Designing a minibinder for a TIGR02530 family flagellar protein

How can a small protein cover an oily surface while also satisfying the charged and polar groups around it? That is the problem posed by this site on the TIGR02530 family flagellar biosynthesis protein from Pseudalkalibacillus, where hydrophobic strands lie among loops and helices bearing both kinds of charge. Every structure and effect described here comes from a prediction, and real binding may differ.

The target sequence is: MQRIYQSPITSSIQPNSKVVASNKRDTSTFKDYLHGQVKELKVSKHAGTRLAERNINIDQPTWDRISIKLSEANDKGIKDSLVLVGEAALVVNTDNNTVITAMNRKEASDHIFSNINGAIVLN

The starting binder, 77 residues long, is: GPPPLTEAELQRLGREFMARVRAIIRRFLKLKKEYEEAHPGGGAELEALEEAAYQRLDREMDEAFADYRRQVERYLQ

Folding the sequences together gives this model.
């Protein structure tokens, strides 16, 4: 029997409540804000064909989670990502935020792909 | 039953796999960019070259996944 606990992070810390959104037009701050938004994840025609051929169905909420996780990975400097979701692997070009192909994970040992350092894993 | 793979062994195999995956992606992107630069107006030649590049990407990725799975299974045997 094993128990894994996540200690709660203190709930009283507010990192920065005094930051006021800057309206300095088209300065670097405004452009930085626009570049910091979560970018739309695109699916290439090729990747769409592979998803269909492999009978891989990803619903929109899961696509949204993938987009958020990719944005988080990019913030940490992780490039050219593999996204592991269900029985699928998505190959992503992070420069233009596009899924370039998709594949089945081989299935008899799903756990062999479940914890790969550097890959984005969604349950 | 048999003992599971050690965490250290699984992490090493995973790092090697991801390095290979990233190398495959970079080769594909480089090749696609070179084709697009050589054919700035697009056209059927570019479409054929890009289709071949996508087919190569798929083949190399399938091979990488199969090799990774085989390596992990070897540890289980």
């Amino acid at each position: 029997m094993q128990r894994i606990y996540q200690s709660p992070i203190t709930s009283s810390i507010q990192p920065n409540s005094k930051v006021v959104a800057s309206n300095k037009r088209d300065t670097s701050t405004f452009k930085d804000y626009l570049h910091g938004q979560v970018k739309e994840l695109k699916v290439s025609k090729h990747a769409g064909t592979r998803l269909a051929e492999r009978n891989i169905n990803i619903d929109q909420p899961t696509w949204d989670r993938i987009s958020i996780k990719l944005s988080e990975a990019n913030d940490k400097g992780i490039k050219d990502s593999l996204v592991l979701v269900g029985e699928a692997a998505l190959v992503v070009n992070t420069d233009n935020n596009t899924v370039i192909t998709a594949m089945n994970r081989k299935e008899a040992s799903d756990h062999i792909f479940s914890n790969i350092n550097g890959a984005i894993v969604l349950n | 039953g048999p003992p599971p793979l050690t965490e250290a062994e699984l992490q090493r195999l995973g790092r090697e796999f991801m390095a290979r995956v990233r190398a495959i992606i970079r080769r594909f992107l480089k090749l696609k960019k070179e084709y697009e630069e050589a054919h700035p107006g697009g056209g059927a030649e570019l479409e054929a070259l890009e289709e071949a590049a996508y087919q190569r990407l798929d083949r190399e990725m399938d091979e990488a996944f199969a090799d990774y799975r085989r390596q992990v299974e070897r540890y289980l045997q």

The binder meets the target with two helices. Each round makes mutations in the parent, the best binder so far, and is compared with it.

What happens with Leu29 to Arg in the first helix, plus Tyr54 to Asn and Phe65 to Trp in the second? Predicted affinity is far lower, and no reliable pose emerges. In the parent, Leu29 rests on the target's Asn93, Tyr54 on its His46 and Ile100, and Phe65 among its Leu82, Ala89, Met103 and Phe113. Tryptophan may crowd that patch, but three simultaneous mutations leave the cause open.

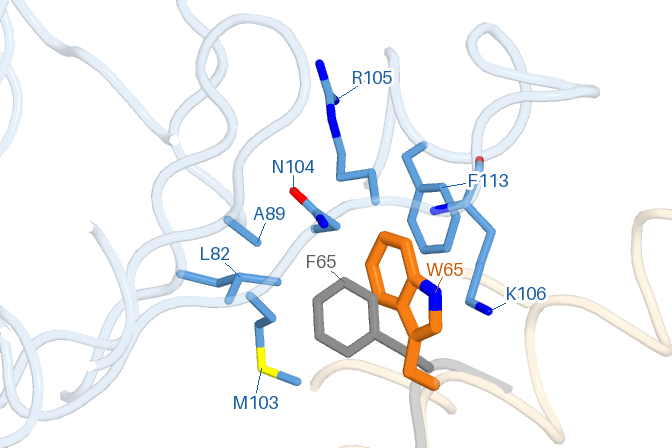
Phe65 to Trp is overlaid on the parent's pose near the target's Leu82, Met103 and Phe113, with the old side chain gray, the new one orange and target residues blue. Dashes in these pictures mark polar contacts in a single prediction; only those that persist from model to model count as bonds in the text.

How about Leu10 to Tyr in the first helix, with Asp58 to Asn and Phe65 to Tyr in the second? The calculation strongly disfavors them and cannot place the binder with confidence. Leu10 only grazes the target's Ile112, whereas Asp58 hydrogen-bonds to its His46 and Thr101 and forms a salt bridge with its Arg50. Losing that charge could be costly, as could burying a hydroxyl at position 65.

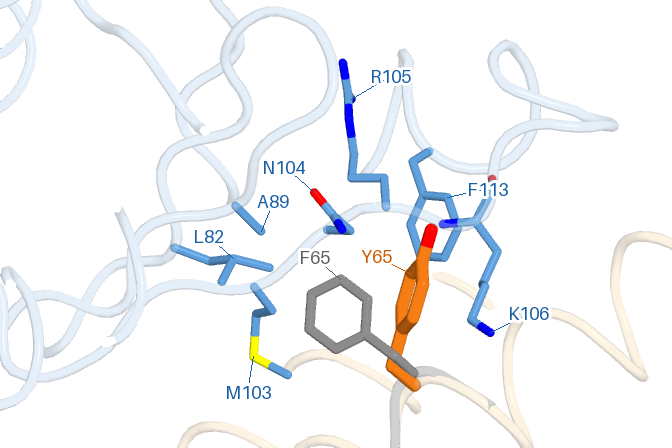
Phe65 to Tyr is overlaid on the parent's pose beside the target's Leu82, Ala89, Met103 and Phe113.

What follows from Gln11 to Tyr in the first helix, with Leu57 to Tyr and Arg69 to Ser in the second? This variant ranks far lower, again without a dependable pose. Gln11 brushes the target's Asn115, Leu57 lies against its Ile100 and Thr101, and Arg69 against its Lys106 and Ile112. A ring may fit poorly in place of Leu57, though that mutation is not isolated.

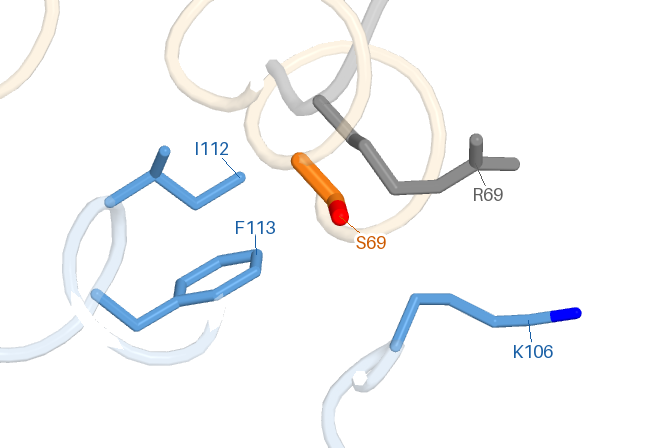
Arg69 to Ser is overlaid on the parent's pose near the target's Lys106, Ile112 and Phe113.

Does Glu51 to Asp, in the second helix, matter? Predicted affinity is essentially unchanged, and the parent stays. Neither acid makes a lasting contact with the target, so the shortening presumably has little to disturb.

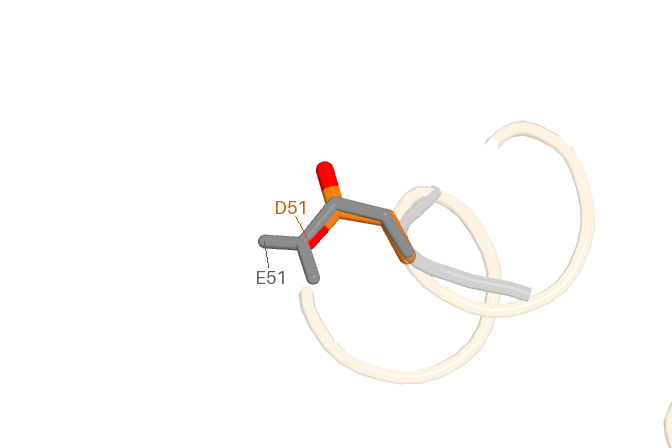
Glu51 to Asp is shown with no target residue near enough to draw.

And Asp58 to Ser alone? It is predicted to weaken binding greatly, leaving the pose uncertain. Serine is uncharged and shorter, so it probably cannot replace a carboxylate that engages the target's His46, Arg50 and Thr101 at once.

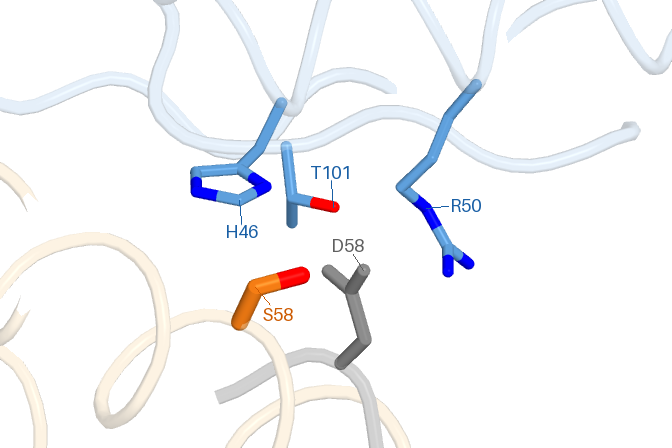
Asp58 to Ser is shown with the target's His46, Arg50 and Thr101.

What does Phe65 to His do? It comes out far behind in the prediction. Histidine merely skims the target's Ser109 and Phe113, giving up the packing on Leu82, Ala89 and Met103, and the binder's Asp62 also leaves Met103. This patch seems to need a nonpolar ring.

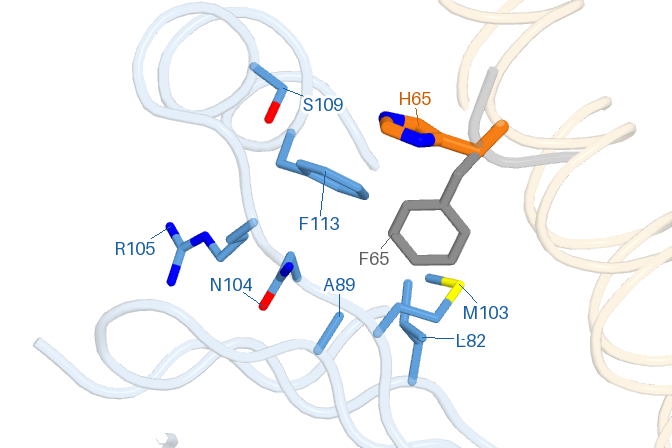
Phe65 to His is shown among the target's Leu82, Ala89, Met103, Ser109 and Phe113.

Now consider Gln11 to Glu and Phe17 to Tyr in the first helix, with Tyr68 to Glu in the second: where do they rank? Far below the parent. Glu11 makes no lasting contact, and Tyr17 keeps the target's Leu82 but trades Ile116 for Phe113. Glu68 also loses Ile116, and its backbone hydrogen-bond partner shifts from the target's Ile112 to Ser109. The binder's Phe65 slips off Phe113 too, so poorer hydrophobic cover is a plausible cause.

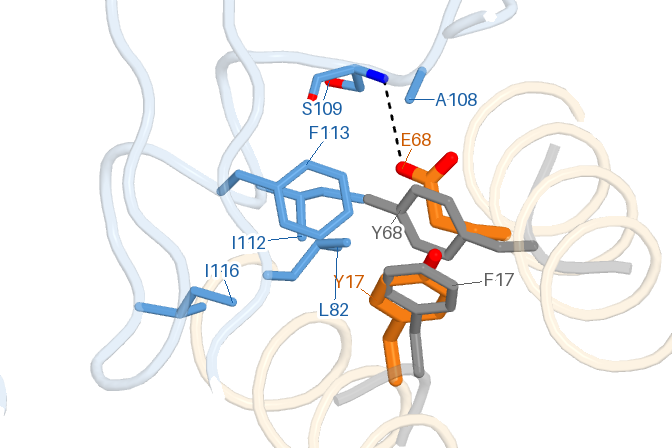
Tyr68 to Glu and Phe17 to Tyr are shown near the target's Leu82, Ser109, Ile112, Phe113 and Ile116.

How does Arg22 to Tyr, in the first helix, fare? Predicted affinity is lower. Arginine hydrogen-bonds to the target's backbone at Lys79 and Gly118, while tyrosine only brushes Ser81. A long side chain with several hydrogen-bond donors appears better suited to bridging these loops.

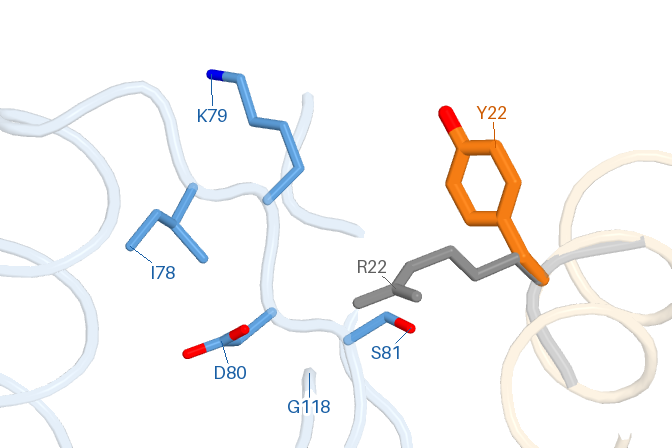
Arg22 to Tyr is shown with the target's Lys79, Asp80, Ser81 and Gly118.

What about Arg69 to Ala? It ranks about level with the parent and is not kept. Packing on the target's Lys106 and Ile112 gives way to light contact with Ile112 and Phe113, while the binder's Ile25 gains the target's Ile100. Arginine seems to add little, perhaps because it lies against another positive side chain.

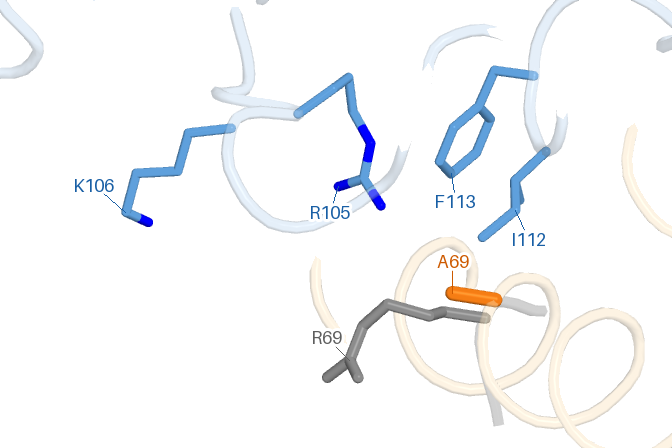
Arg69 to Ala is shown near the target's Lys106, Ile112 and Phe113.

What if Phe17 to Tyr and Phe65 to Tyr join Val72 to Ile in the second helix? The variant falls far behind in the prediction, with no trustworthy pose. Both phenylalanines contact the target's Leu82 in the parent, and Val72 meets its Ile112. Two hydroxyls in oily surroundings may be the difficulty, although the larger isoleucine could contribute.

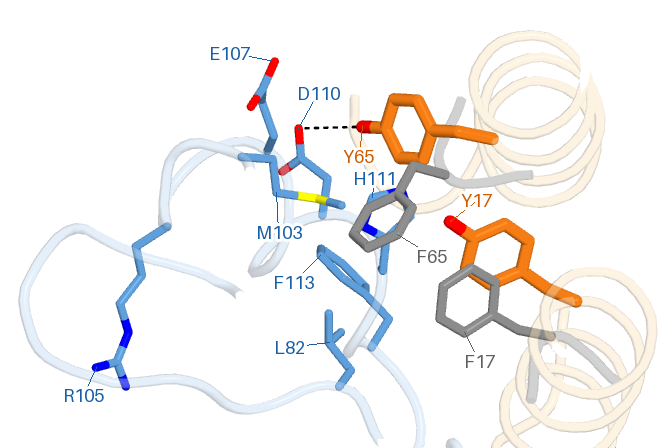
Phe65 to Tyr and Phe17 to Tyr are shown near the target's Leu82, Met103 and Phe113.

How do Asp58 to Gln, Met61 to Val and Asp62 to Leu, all in the second helix, perform? They are strongly disfavored by the calculation, which finds no convincing pose. The salt bridge to the target's Arg50 is no longer possible, and valine may not reach its Val91 and Met103 as methionine does. The effect of replacing Asp62, also against Met103, cannot be separated out.

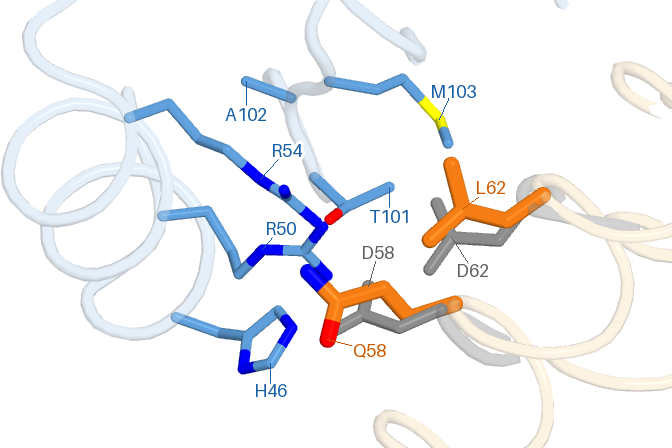
Asp58 to Gln and Asp62 to Leu are overlaid on the parent's pose near the target's His46, Arg50, Arg54 and Met103.

What comes of Arg22 to Gln, Leu29 to Asp and Asp62 to Glu? Together they are predicted to weaken binding. Gln22 loses arginine's backbone hydrogen bonds. Asp29 hydrogen-bonds to the target's Asn93 but sits near its like-charged Asp95, while Glu62 gains a salt bridge with its Arg50. The lost bonds and the repulsion may outweigh the gains.

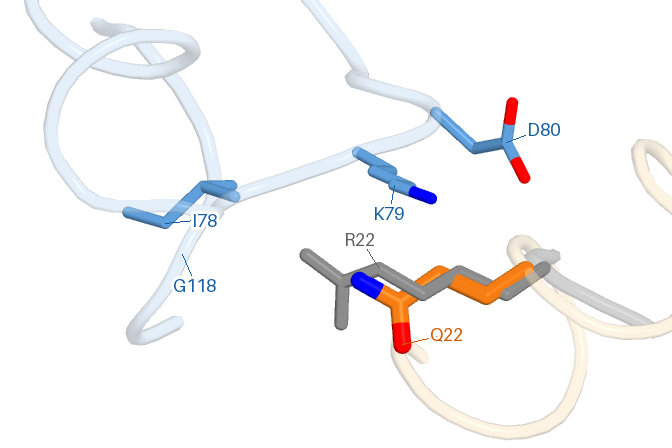
Arg22 to Gln is shown with the target's Lys79, Asp80 and Gly118.

What does the calculation make of Arg69 to Tyr? It ranks higher and becomes the parent. Tyrosine retains the packing on the target's Lys106 and Ile112, adds Phe113, and hydrogen-bonds to the Lys106 backbone. The binder's Ile25 and Tyr75 gain contacts with the target's Ile100 and His111, though its first helix loses some around the target's Ile116 to Ala119. Since alanine made little difference, the benefit probably comes from what tyrosine adds rather than from removing arginine.

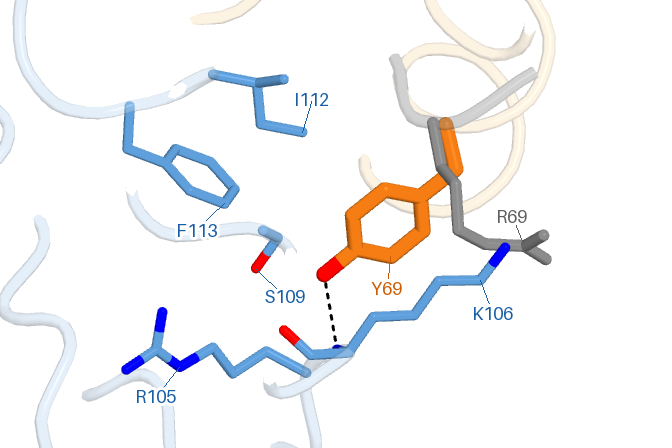
Arg69 to Tyr is shown with the target's Lys106, Ile112 and Phe113.

On this parent, what does Asp58 to Asn do by itself? Predicted affinity is lower. Asparagine still touches the target's Arg50 and hydrogen-bonds to Thr101, but the salt bridge and the bond to His46 disappear. The two side chains are nearly the same shape, which points to the charge as important.

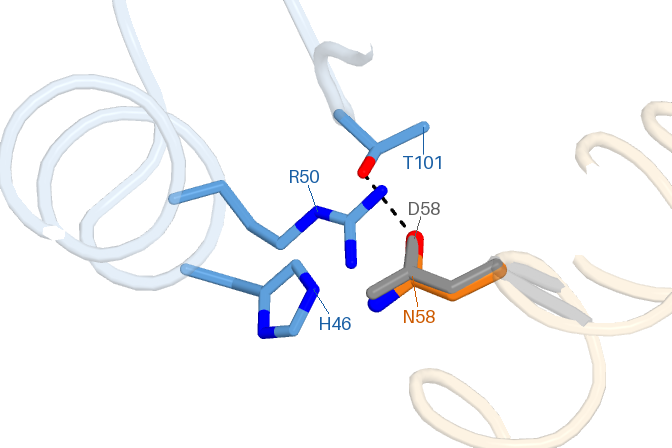
Asp58 to Asn is shown with the target's His46, Arg50 and Thr101.

How do Leu10 to Arg, Leu29 to Asn and Asp62 to Glu compare? They come out ahead in the prediction, and all three are carried forward. Arg10 keeps leucine's packing on the target's Ile112 and adds hydrogen bonds to the backbone of Ile112 and Ser114. Asn29 bonds to the target's Asn93 and Asp95 without aspartate's repulsion, and the longer Glu62 forms a salt bridge with its Arg54. The binder's Arg26 loses its salt bridge to the target's Asp80. The new polar contacts plausibly compensate, but no single mutation can take the credit.

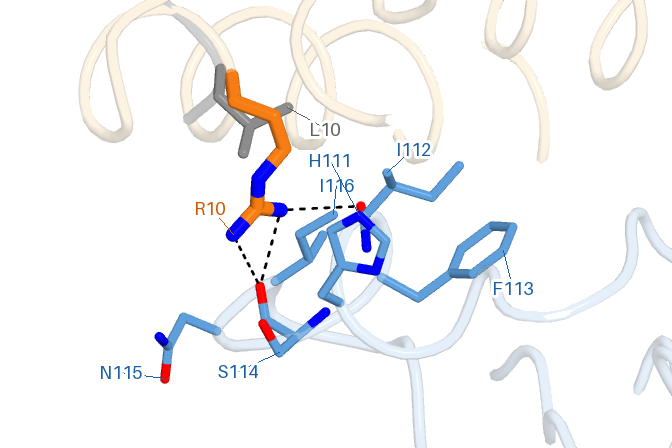
Leu10 to Arg is shown beside the target's loop and helix residues His111 to Ile116.

What is the effect of Phe28 to Val in the first helix? It is predicted to weaken binding sharply. Valine no longer reaches the target's Ile100, and the binder's Tyr54 loses that residue too. Despite new contacts elsewhere, the large ring seems necessary to hold this hydrophobic cluster together.

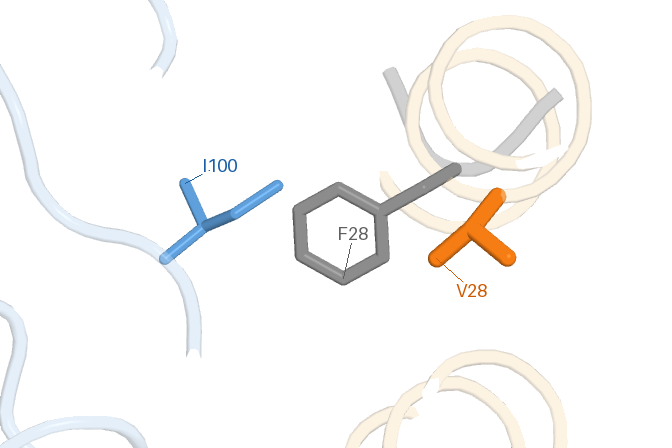
Phe28 to Val is shown with the target's Ile100.

And Leu57 to Glu? It ranks far lower, with no settled pose. Leucine covers the target's Ile100 and Thr101, and a carboxylate there would probably shed water without finding a positive partner.

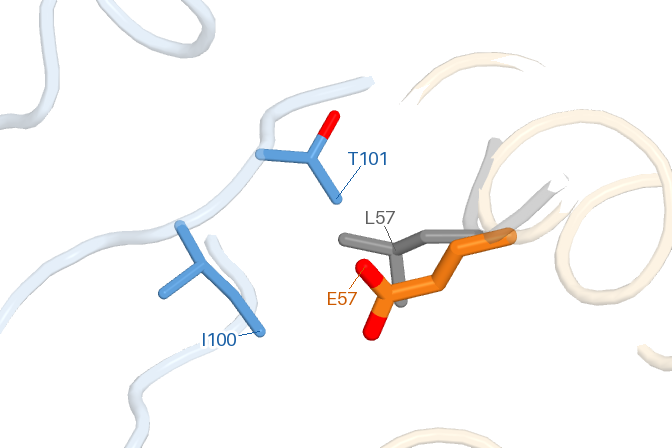
Leu57 to Glu is overlaid on the parent's pose beside the target's Ile100 and Thr101.

What happens with Tyr54 to Met, Tyr69 to Phe and Leu76 to Val, all in the second helix? The calculation strongly disfavors the set. Met54 keeps the target's His46 but loses Ile100. Phe69 loses the backbone hydrogen bond to Lys106 and the packing on Ile112, and Val76 no longer reaches either target residue. The binder's Arg10 also loses its contacts, so the cost may be spread over several positions.

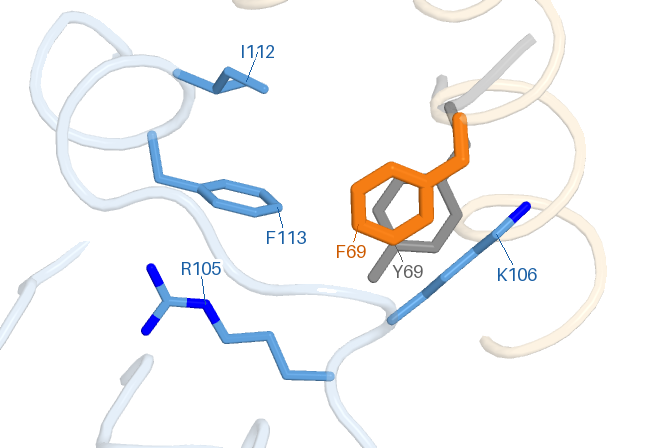
Tyr69 to Phe is shown with the target's Lys106, Ile112 and Phe113.

The best design overall carries Leu10 to Arg, Leu29 to Asn, Asp62 to Glu and Arg69 to Tyr. It ranks above the starting binder, and its interface is predicted with confidence.

Its sequence is: GPPPLTEAERQRLGREFMARVRAIIRRFNKLKKEYEEAHPGGGAELEALEEAAYQRLDREMEEAFADYYRQVERYLQ

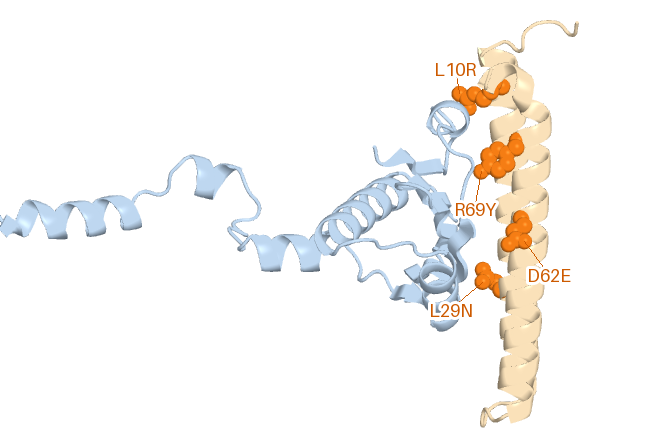
The final complex shows the target in pale blue and the binder in pale orange, with the mutated side chains as orange spheres.

What, then, does this target want? The predictions favor a hydrophobic core, with the binder's Phe65 on the target's Leu82, Ala89, Met103 and Phe113, and the binder's Phe28 and Leu57 over the target's Ile100. Binder residues Phe17, Tyr54, Met61 and Tyr68 extend this cover, though they are tested only in combinations. Around the core, the predictions favor Asp58 facing the target's His46, Arg50 and Thr101, Arg22 reaching the target's backbone, and Tyr69 both packing and hydrogen-bonding. The binder's Arg10, Asn29 and Glu62 are favored as a group. The calculations argue against a polar ring at binder position 65, a small side chain at 28, an acid at 57, a neutral residue at 58 and, more tentatively, an acid at 29 beside the target's Asp95.